Designing a minibinder against a Chloroflexota DUF2185 protein

Our target is a DUF2185 domain-containing protein from a Chloroflexota bacterium, and the sequence we use may represent just one domain of it. The site combines a leucine-rich hydrophobic patch with a largely acidic border, spread over strands, loops and helical residues.

Here is the target: MGSKQQRWPFPVGPDARAATTKRIVHEGHPILAVVHDIDGDWEFIDNGPLELDDLMLVHLAHIVEHYPEVIEFADLPPGWEARRVDATSDWRRSPLTVEPN

And here is the starting minibinder, 89 residues long: PSDSELIEIIRFLLQVEKYAKENRKEFKEFLEKAKKNLDNIVDYLEKFIIFVVKDPKDKKKLLEKYYKVKKIMEENPKKLYEHLLKLLQ

This is the structural model for those sequences.
Amino acid sequence: MGSKQQRWPFPVGPDARAATTKRIVHEGHPILAVVHDIDGDWEFIDNGPLELDDLMLVHLAHIVEHYPEVIEFADLPPGWEARRVDATSDWRRSPLTVEPN
Amino acid sequence: PSDSELIEIIRFLLQVEKYAKENRKEFKEFLEKAKKNLDNIVDYLEKFIIFVVKDPKDKKKLLEKYYKVKKIMEENPKKLYEHLLKLLQ
Repeated sequence: MGSKQQRWPFPVGPDARAATTKRIVHEGHPILAVVHDIDGDWEFIDNGPLELDDLMLVHLAHIVEHYPEVIEFADLPPGWEARRVDATSDWRRSPLTVEPN
Repeated sequence: PSDSELIEIIRFLLQVEKYAKENRKEFKEFLEKAKKNLDNIVDYLEKFIIFVVKDPKDKKKLLEKYYKVKKIMEENPKKLYEHLLKLLQ
């Protein structure tokens, strides 16, 4: 058995926290948006309604472990997102709407 | 609050976490005060930021984020407290 030496794919370490939802973490809901914001933070969210109570901060390693498909988006630049309509749809990458006030 | 406004709160809290980890004693003191008087938690959070963030540019930047979300955070002090408490993990 050869060594499985995997480089960590994200520009921040595996212990960095990212924003996500209780539905994703606790209920296995699919990730529908991956966001790399202008401050360098990451978000992994769904299309459900949001309340403050729905939001969670988790280690990025947790997301990668349970949702390895997000590795494809580790190269998103800051200020970019990837979105899909549902778990079987293709992803689309786009810049975030520029709204610097 | 809109989904956009909620996302701004969590982005703000991600930035607060960095200072909370660097200033654990002061953050725990803030949490103790907030636990005793949840109605003032948002004001105590401002004072925490002012006290612990030393670089004037970083302080201004974080306070700008704070003021953007202040009114929304005031709508649910208990849930804000719960999020802030988890930052110590």

The binder works mainly through its first and fifth helices. Its Leu6, Ile7, Ile10, Leu14 and His83 cover the patch formed by target Leu50, Leu52, Leu55 and Leu57, while its Arg11 and Lys18 pair with target Glu43 and Asp41, respectively.

Every structure and effect here comes from computed models and their comparison, with nothing measured. Each variant edits the binder that ranks best so far, the current lead, and is judged against it.

1. We begin with p.Asp3Arg, and predicted affinity increases greatly. In the first helix, Asp3 simply rests against target Leu50. Arginine keeps that contact, reaches target Asn47 and hydrogen-bonds to the backbone of Asp46 and Gly48. A long hydrogen-bond donor seems to suit this loop, despite the nearby positive charge of target Arg83. This variant becomes the current lead.

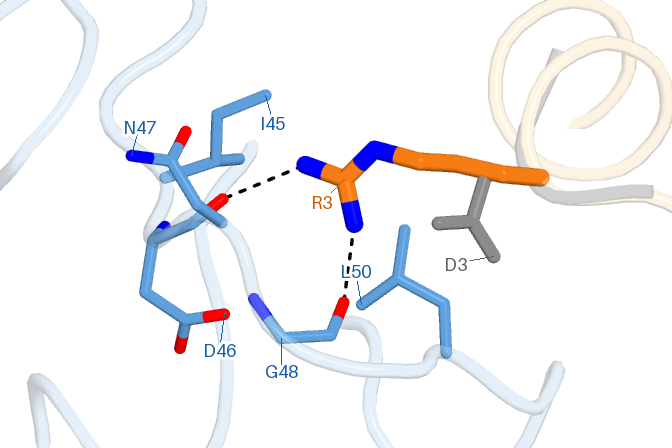
The p.Asp3Arg edit, with the old side chain gray, the new one orange, and target Ile45, Asp46, Asn47, Gly48 and Leu50 blue. Here and below, any dashes link polar atoms that lie close in one sampled model; some don't hold up in repeat predictions, and the text doesn't count them.

2. The pair p.Arg11Leu + p.His83Val is predicted to weaken binding severely. In the current lead, Arg11 forms salt bridges with target Asp37 and Glu43, and His83 hydrogen-bonds to the backbone of target Leu52. The variant cannot be placed reliably on the target, so we cannot describe its contacts or divide the blame.

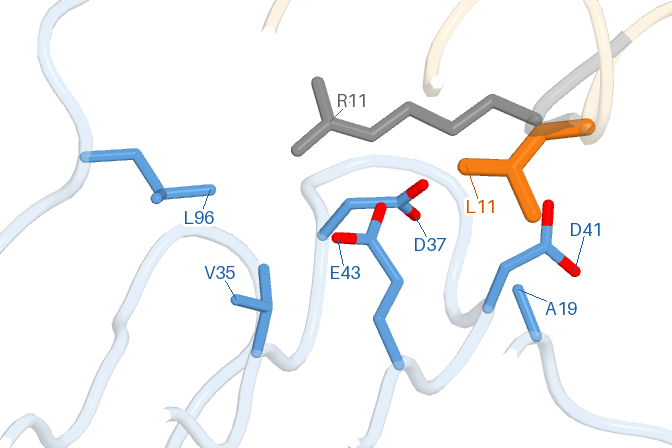
The p.Arg11Leu edit among target residues including Asp37, Asp41 and Glu43.

3. With p.Arg11His, predicted affinity decreases sharply. Histidine hydrogen-bonds to target Asp37 and lies against Asp41 and Glu43, but the salt bridges are gone, as is the contact of binder Ile7 with target Leu50. A shorter, mostly neutral side chain is apparently a poor substitute in this acidic cluster.

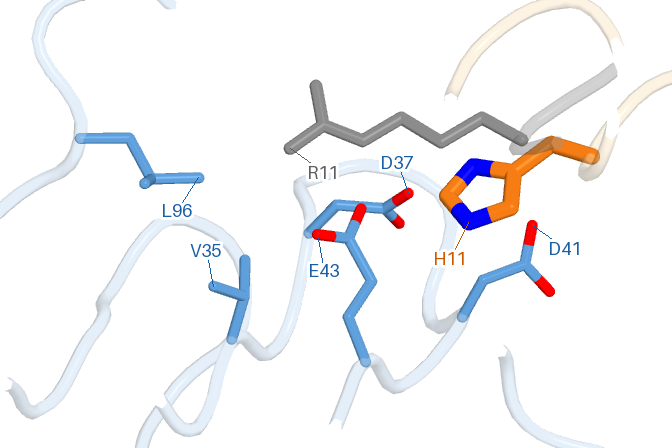
The p.Arg11His edit with target Val35, Asp37, Asp41, Glu43 and Leu96.

4. Next, p.Ile7Ala + p.Glu17Asn comes out far behind in the prediction. Binder Ala7 no longer reaches target Leu50, and binder Asn17 touches target Arg17 without the salt bridge that glutamate makes. Hydrophobic packing and charge pairing are lost together, and either could matter.

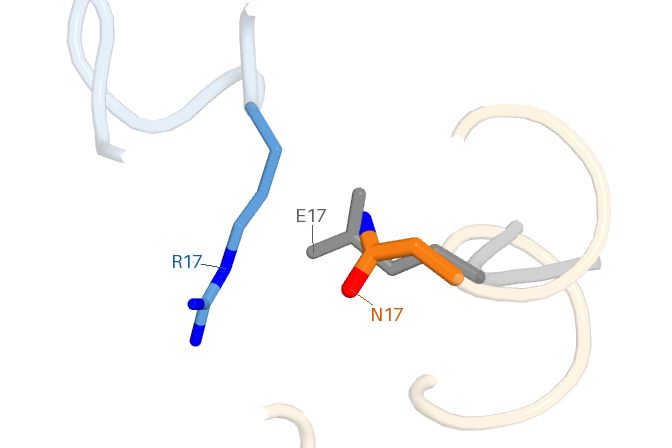
The p.Glu17Asn edit beside target Arg17.

5. In the fifth helix, p.Lys86Ser leaves predicted affinity essentially unchanged. This position hydrogen-bonds to target Arg17 through its own backbone, which serine also does, probably explaining the tolerance. Binder Glu17 loses its salt bridge to that arginine without evident cost. The current lead keeps Lys86.

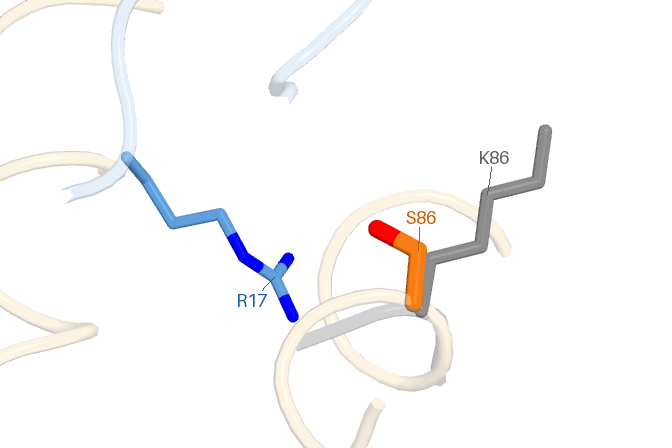
The p.Lys86Ser edit beside target Arg17.

6. The variant p.Lys79Val + p.Leu88Glu comes out about level in the prediction. Valine preserves the packing of binder Lys79 against target Leu52 and Asp53, but gives up the salt bridge to Asp53. Binder Leu88 only grazes target Arg17, and its replacement finds no stable partner. Neither edit is carried forward.

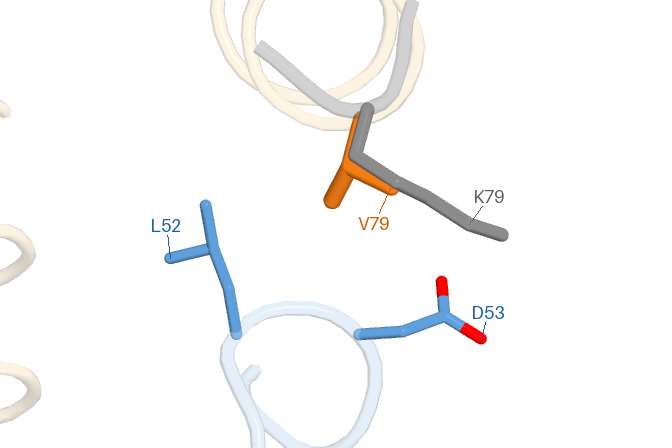
The p.Lys79Val edit with target Leu52 and Asp53.

7. Now p.Leu14Trp + p.Leu87Tyr is computed to be unfavorable. Binder Leu14 fits among target Arg17, Ala18, Asp41 and Leu57, whereas tryptophan retains only Arg17 and Leu57. Binder position 87 loses its backbone hydrogen bond to target Arg17. The binder also shifts, breaking Arg3's hydrogen bonds to the target loop. Added bulk at either position may be responsible.

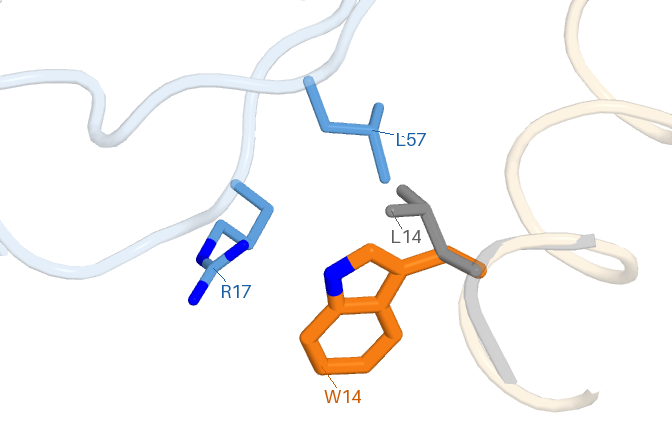
The p.Leu14Trp edit near target Arg17 and Leu57, with the old binder overlaid on the new pose.

8. For p.Ile10Lys + p.Leu14Ile, predicted affinity decreases. The binder adopts a different pose, in which position 10 trades target Ala19 and Leu57 for Leu52 while keeping Leu55, and position 14 retains only target Leu57. Putting a charge on a hydrophobic patch is a plausible cause, although isoleucine's different branching may contribute.

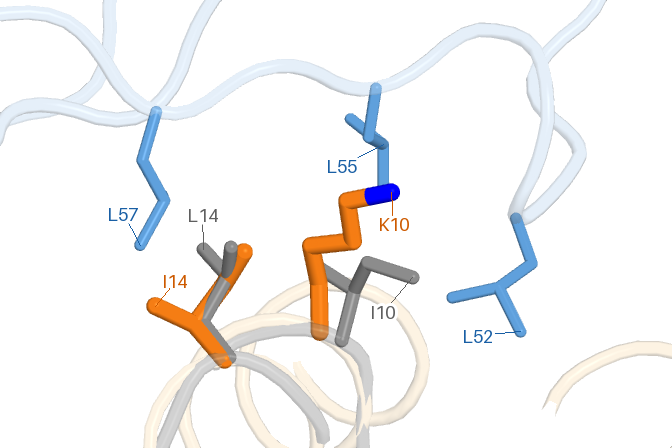
The p.Ile10Lys + p.Leu14Ile edits near target Leu52, Leu55 and Leu57, with the old binder overlaid on the new pose.

9. The edit p.Arg11Lys is predicted to weaken binding greatly. Lysine keeps the positive charge, yet merely brushes target Asp41 and bridges to neither Asp37 nor Glu43. Binder Gln15 and Lys18 also lose their polar links to Asp41. Charge alone seems insufficient here, and arginine's reach and flat, forked guanidinium group probably matter.

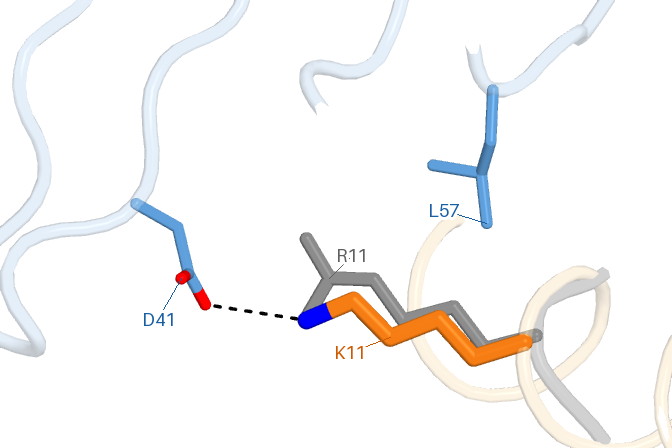
The p.Arg11Lys edit near target Asp41 and Leu57, with the old binder overlaid on the new pose.

10. At the same position, p.Arg11Tyr comes out far behind in the prediction. In place of the salt bridges, tyrosine hydrogen-bonds to the backbone of target Arg17 and leans on Asp41 and Leu57. The binder shifts, and its Arg3 leaves the loop backbone for target Glu43. That suggests Arg11 helps set the position of the whole helix.

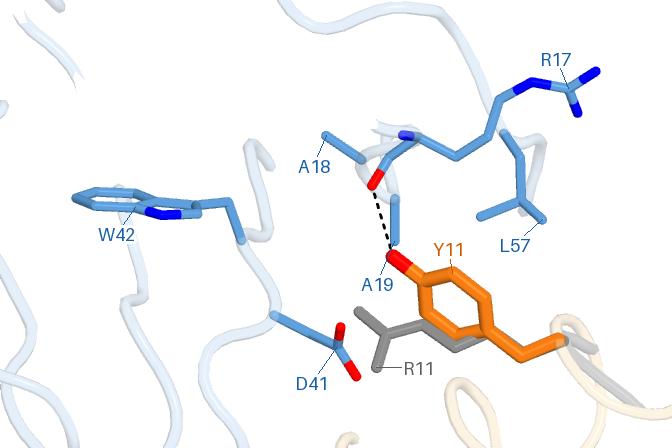
The p.Arg11Tyr edit near target Arg17, Asp41 and Leu57, with the old binder overlaid on the new pose.

11. Turning to p.Lys79Met, we find that predicted affinity decreases. Methionine still sits against target Leu52 and Asp53 but cannot form the salt bridge. However, the earlier variant containing Val79 loses that bridge too and stays level, so the contacts do not fully explain this result.

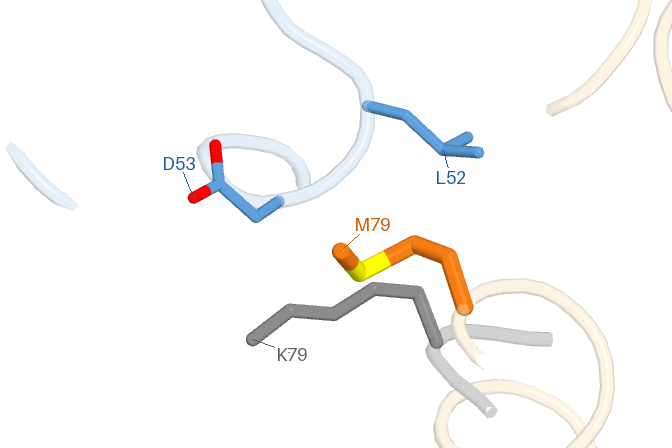
The p.Lys79Met edit with target Leu52 and Asp53.

12. Together, p.Leu14Arg + p.Gln15Asn are computed to be strongly unfavorable. Of leucine's target partners, binder Arg14 keeps only Leu57. The shorter Asn15 loses glutamine's hydrogen bond to target Asp41 and its contact with Asp39. The binder moves, and its Arg3 again lets go of the loop backbone. Either edit could start that disruption.

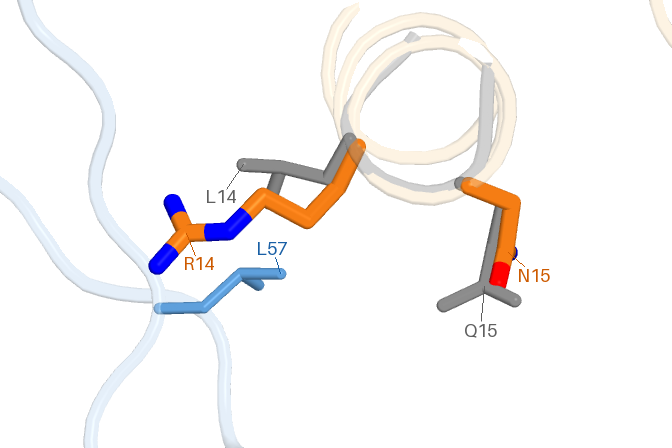
The p.Leu14Arg + p.Gln15Asn edits near target Leu57, with the old binder overlaid on the new pose.

13. The pair p.Leu6Val + p.His83Phe is predicted to strengthen binding greatly. Binder Val6 keeps target Leu50 and Glu51 but loses Leu52. Binder Phe83 gives up histidine's hydrogen bond and extends its packing from target Leu52 and Leu55 to Leu57. A nonpolar ring plausibly suits these leucines, though this variant alone cannot separate the edits. Both enter the current lead.

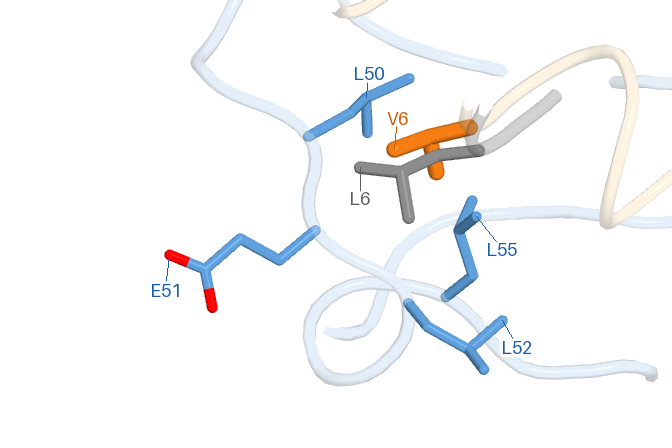
The p.Leu6Val edit with target Leu50, Glu51, Leu52 and Leu55.

14. With p.Phe83His, which restores histidine while retaining binder Val6, predicted affinity decreases sharply. The hydrogen bond to the backbone of target Leu52 returns, and the contact with Leu57 disappears. This isolates position 83 and suggests that covering the leucines is worth more than that polar bond. Phe83 stays.

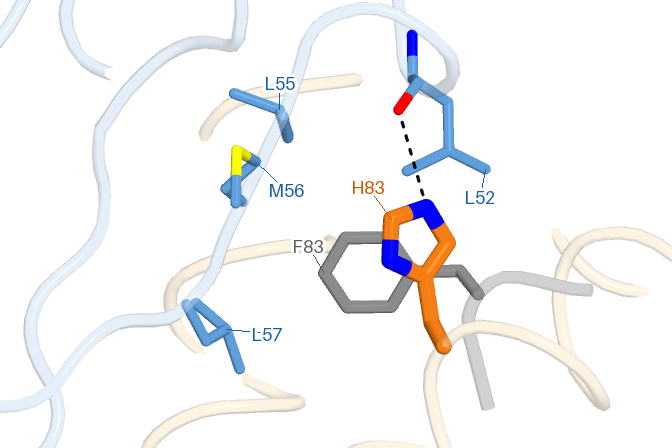
The p.Phe83His edit with target Leu52, Leu55, Met56 and Leu57.

15. Near the start of the first helix, p.Ser4Lys is computed to be roughly neutral. Serine has no persistent target partner, while lysine reaches the backbone of target Glu99. A hydrogen bond so near the chain's end may be too exposed or mobile to add much. The current lead keeps Ser4.

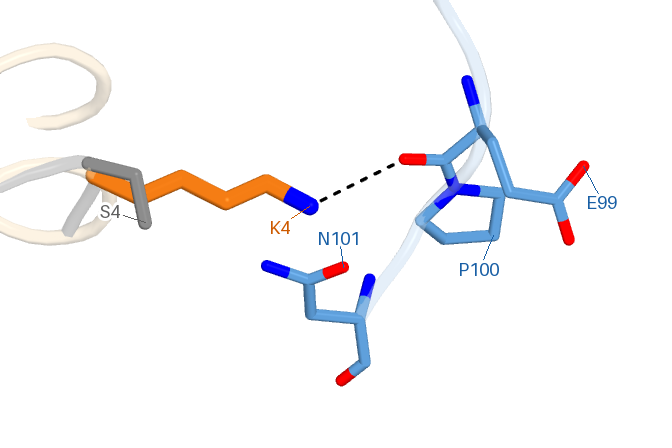
The p.Ser4Lys edit with target Glu99, Pro100 and Asn101.

16. Next, p.Ile10Ala comes out ahead in the prediction. Alanine keeps target Leu55 and loses Leu57, but its neighbors gain: binder Val6 now meets target Leu52 and Leu55, and binder Ile9 meets Leu52. A small nonpolar residue may let the helix settle more snugly onto the patch. This variant becomes the current lead.

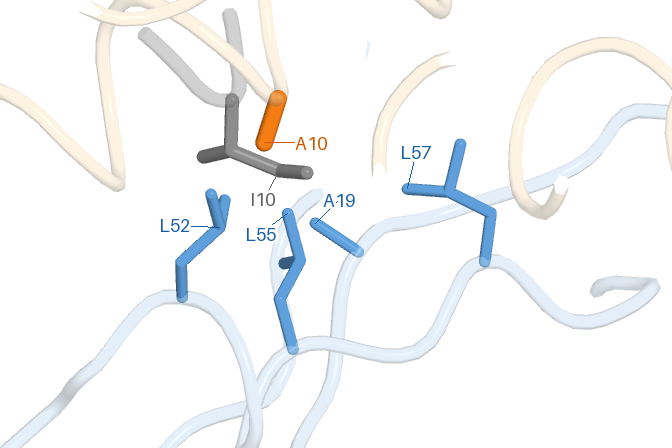
The p.Ile10Ala edit with target Ala19, Leu52, Leu55 and Leu57.

17. After p.Ile7Leu, predicted affinity is about the same. Leucine maintains the contact with target Leu50 and adds Ile45, while binder Arg11 loses its salt bridge to target Asp37. The gain and loss may offset each other. Ile7 is retained.

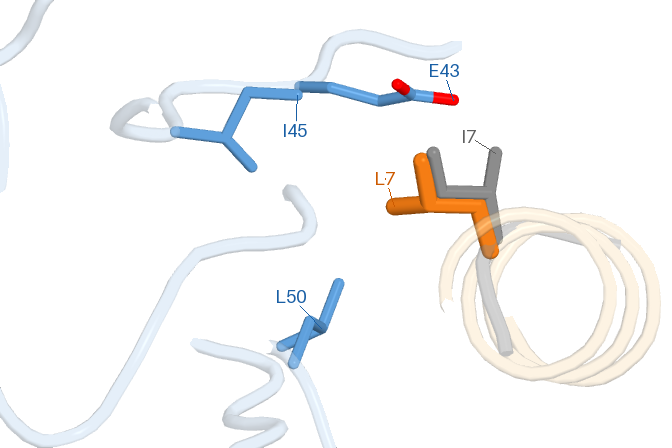
The p.Ile7Leu edit with target Glu43, Ile45 and Leu50.

18. Applied to the current lead, p.Lys86Ser makes no appreciable difference to predicted binding. The backbone hydrogen bond to target Arg17 persists with either residue, again suggesting that the side chain contributes little. The edit is not carried forward.

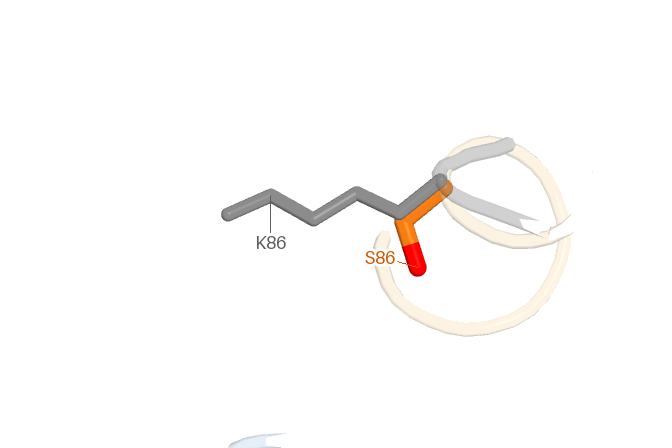
The p.Lys86Ser edit, with no target residue near enough to be drawn.

The best design overall is variant 16, which carries p.Asp3Arg + p.Leu6Val + p.Ile10Ala + p.His83Phe. It comes out far ahead of the start in the prediction, and its interface is modelled with confidence.

Here is its sequence: PSRSEVIEIARFLLQVEKYAKENRKEFKEFLEKAKKNLDNIVDYLEKFIIFVVKDPKDKKKLLEKYYKVKKIMEENPKKLYEFLLKLLQ

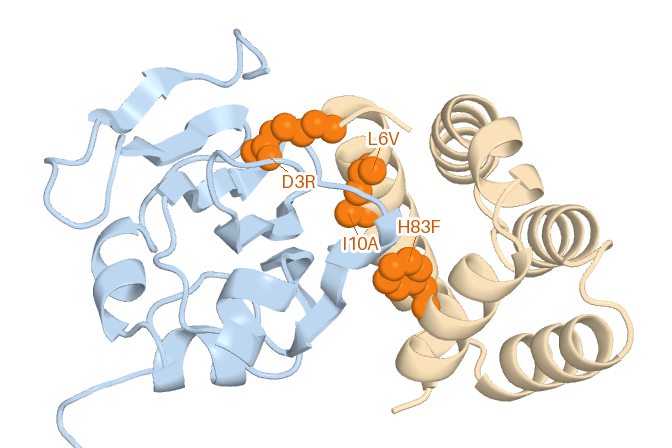
The final complex, with the target pale blue, the binder pale orange, and side chains that differ from the start as orange spheres.

So what does this target want from a binder? At the polar border, the predictions favor arginine at binder positions 3 and 11. Arg3 grips the backbone of target Asp46 and Gly48, and Arg11 pairs with target Asp37 and Glu43. In the final model, binder Gln15 and Lys18 also engage target Asp41, and binder Lys61 and Lys65 pair with target Asp39, though their individual contributions are untested.

Over the target's leucine patch, the predictions favor nonpolar side chains of matched size: phenylalanine at binder position 83 and, alongside Val6 and Phe83, a small alanine at 10. Isoleucine and leucine serve about equally at 7. Leucine remains the safest choice at 14, although its replacements all come paired with other edits, and lysine is worth keeping at 79. Positions 4 and 86 tolerate the edits tried.

The predictions argue against replacing binder Arg11, even with lysine, and against trading Phe83's packing for histidine's hydrogen bond. More tentatively, they discourage charge at positions 10 and 14 and extra bulk at 14. They favor a binder that lies closely against the leucines while both of these arginines stay within reach of their partners.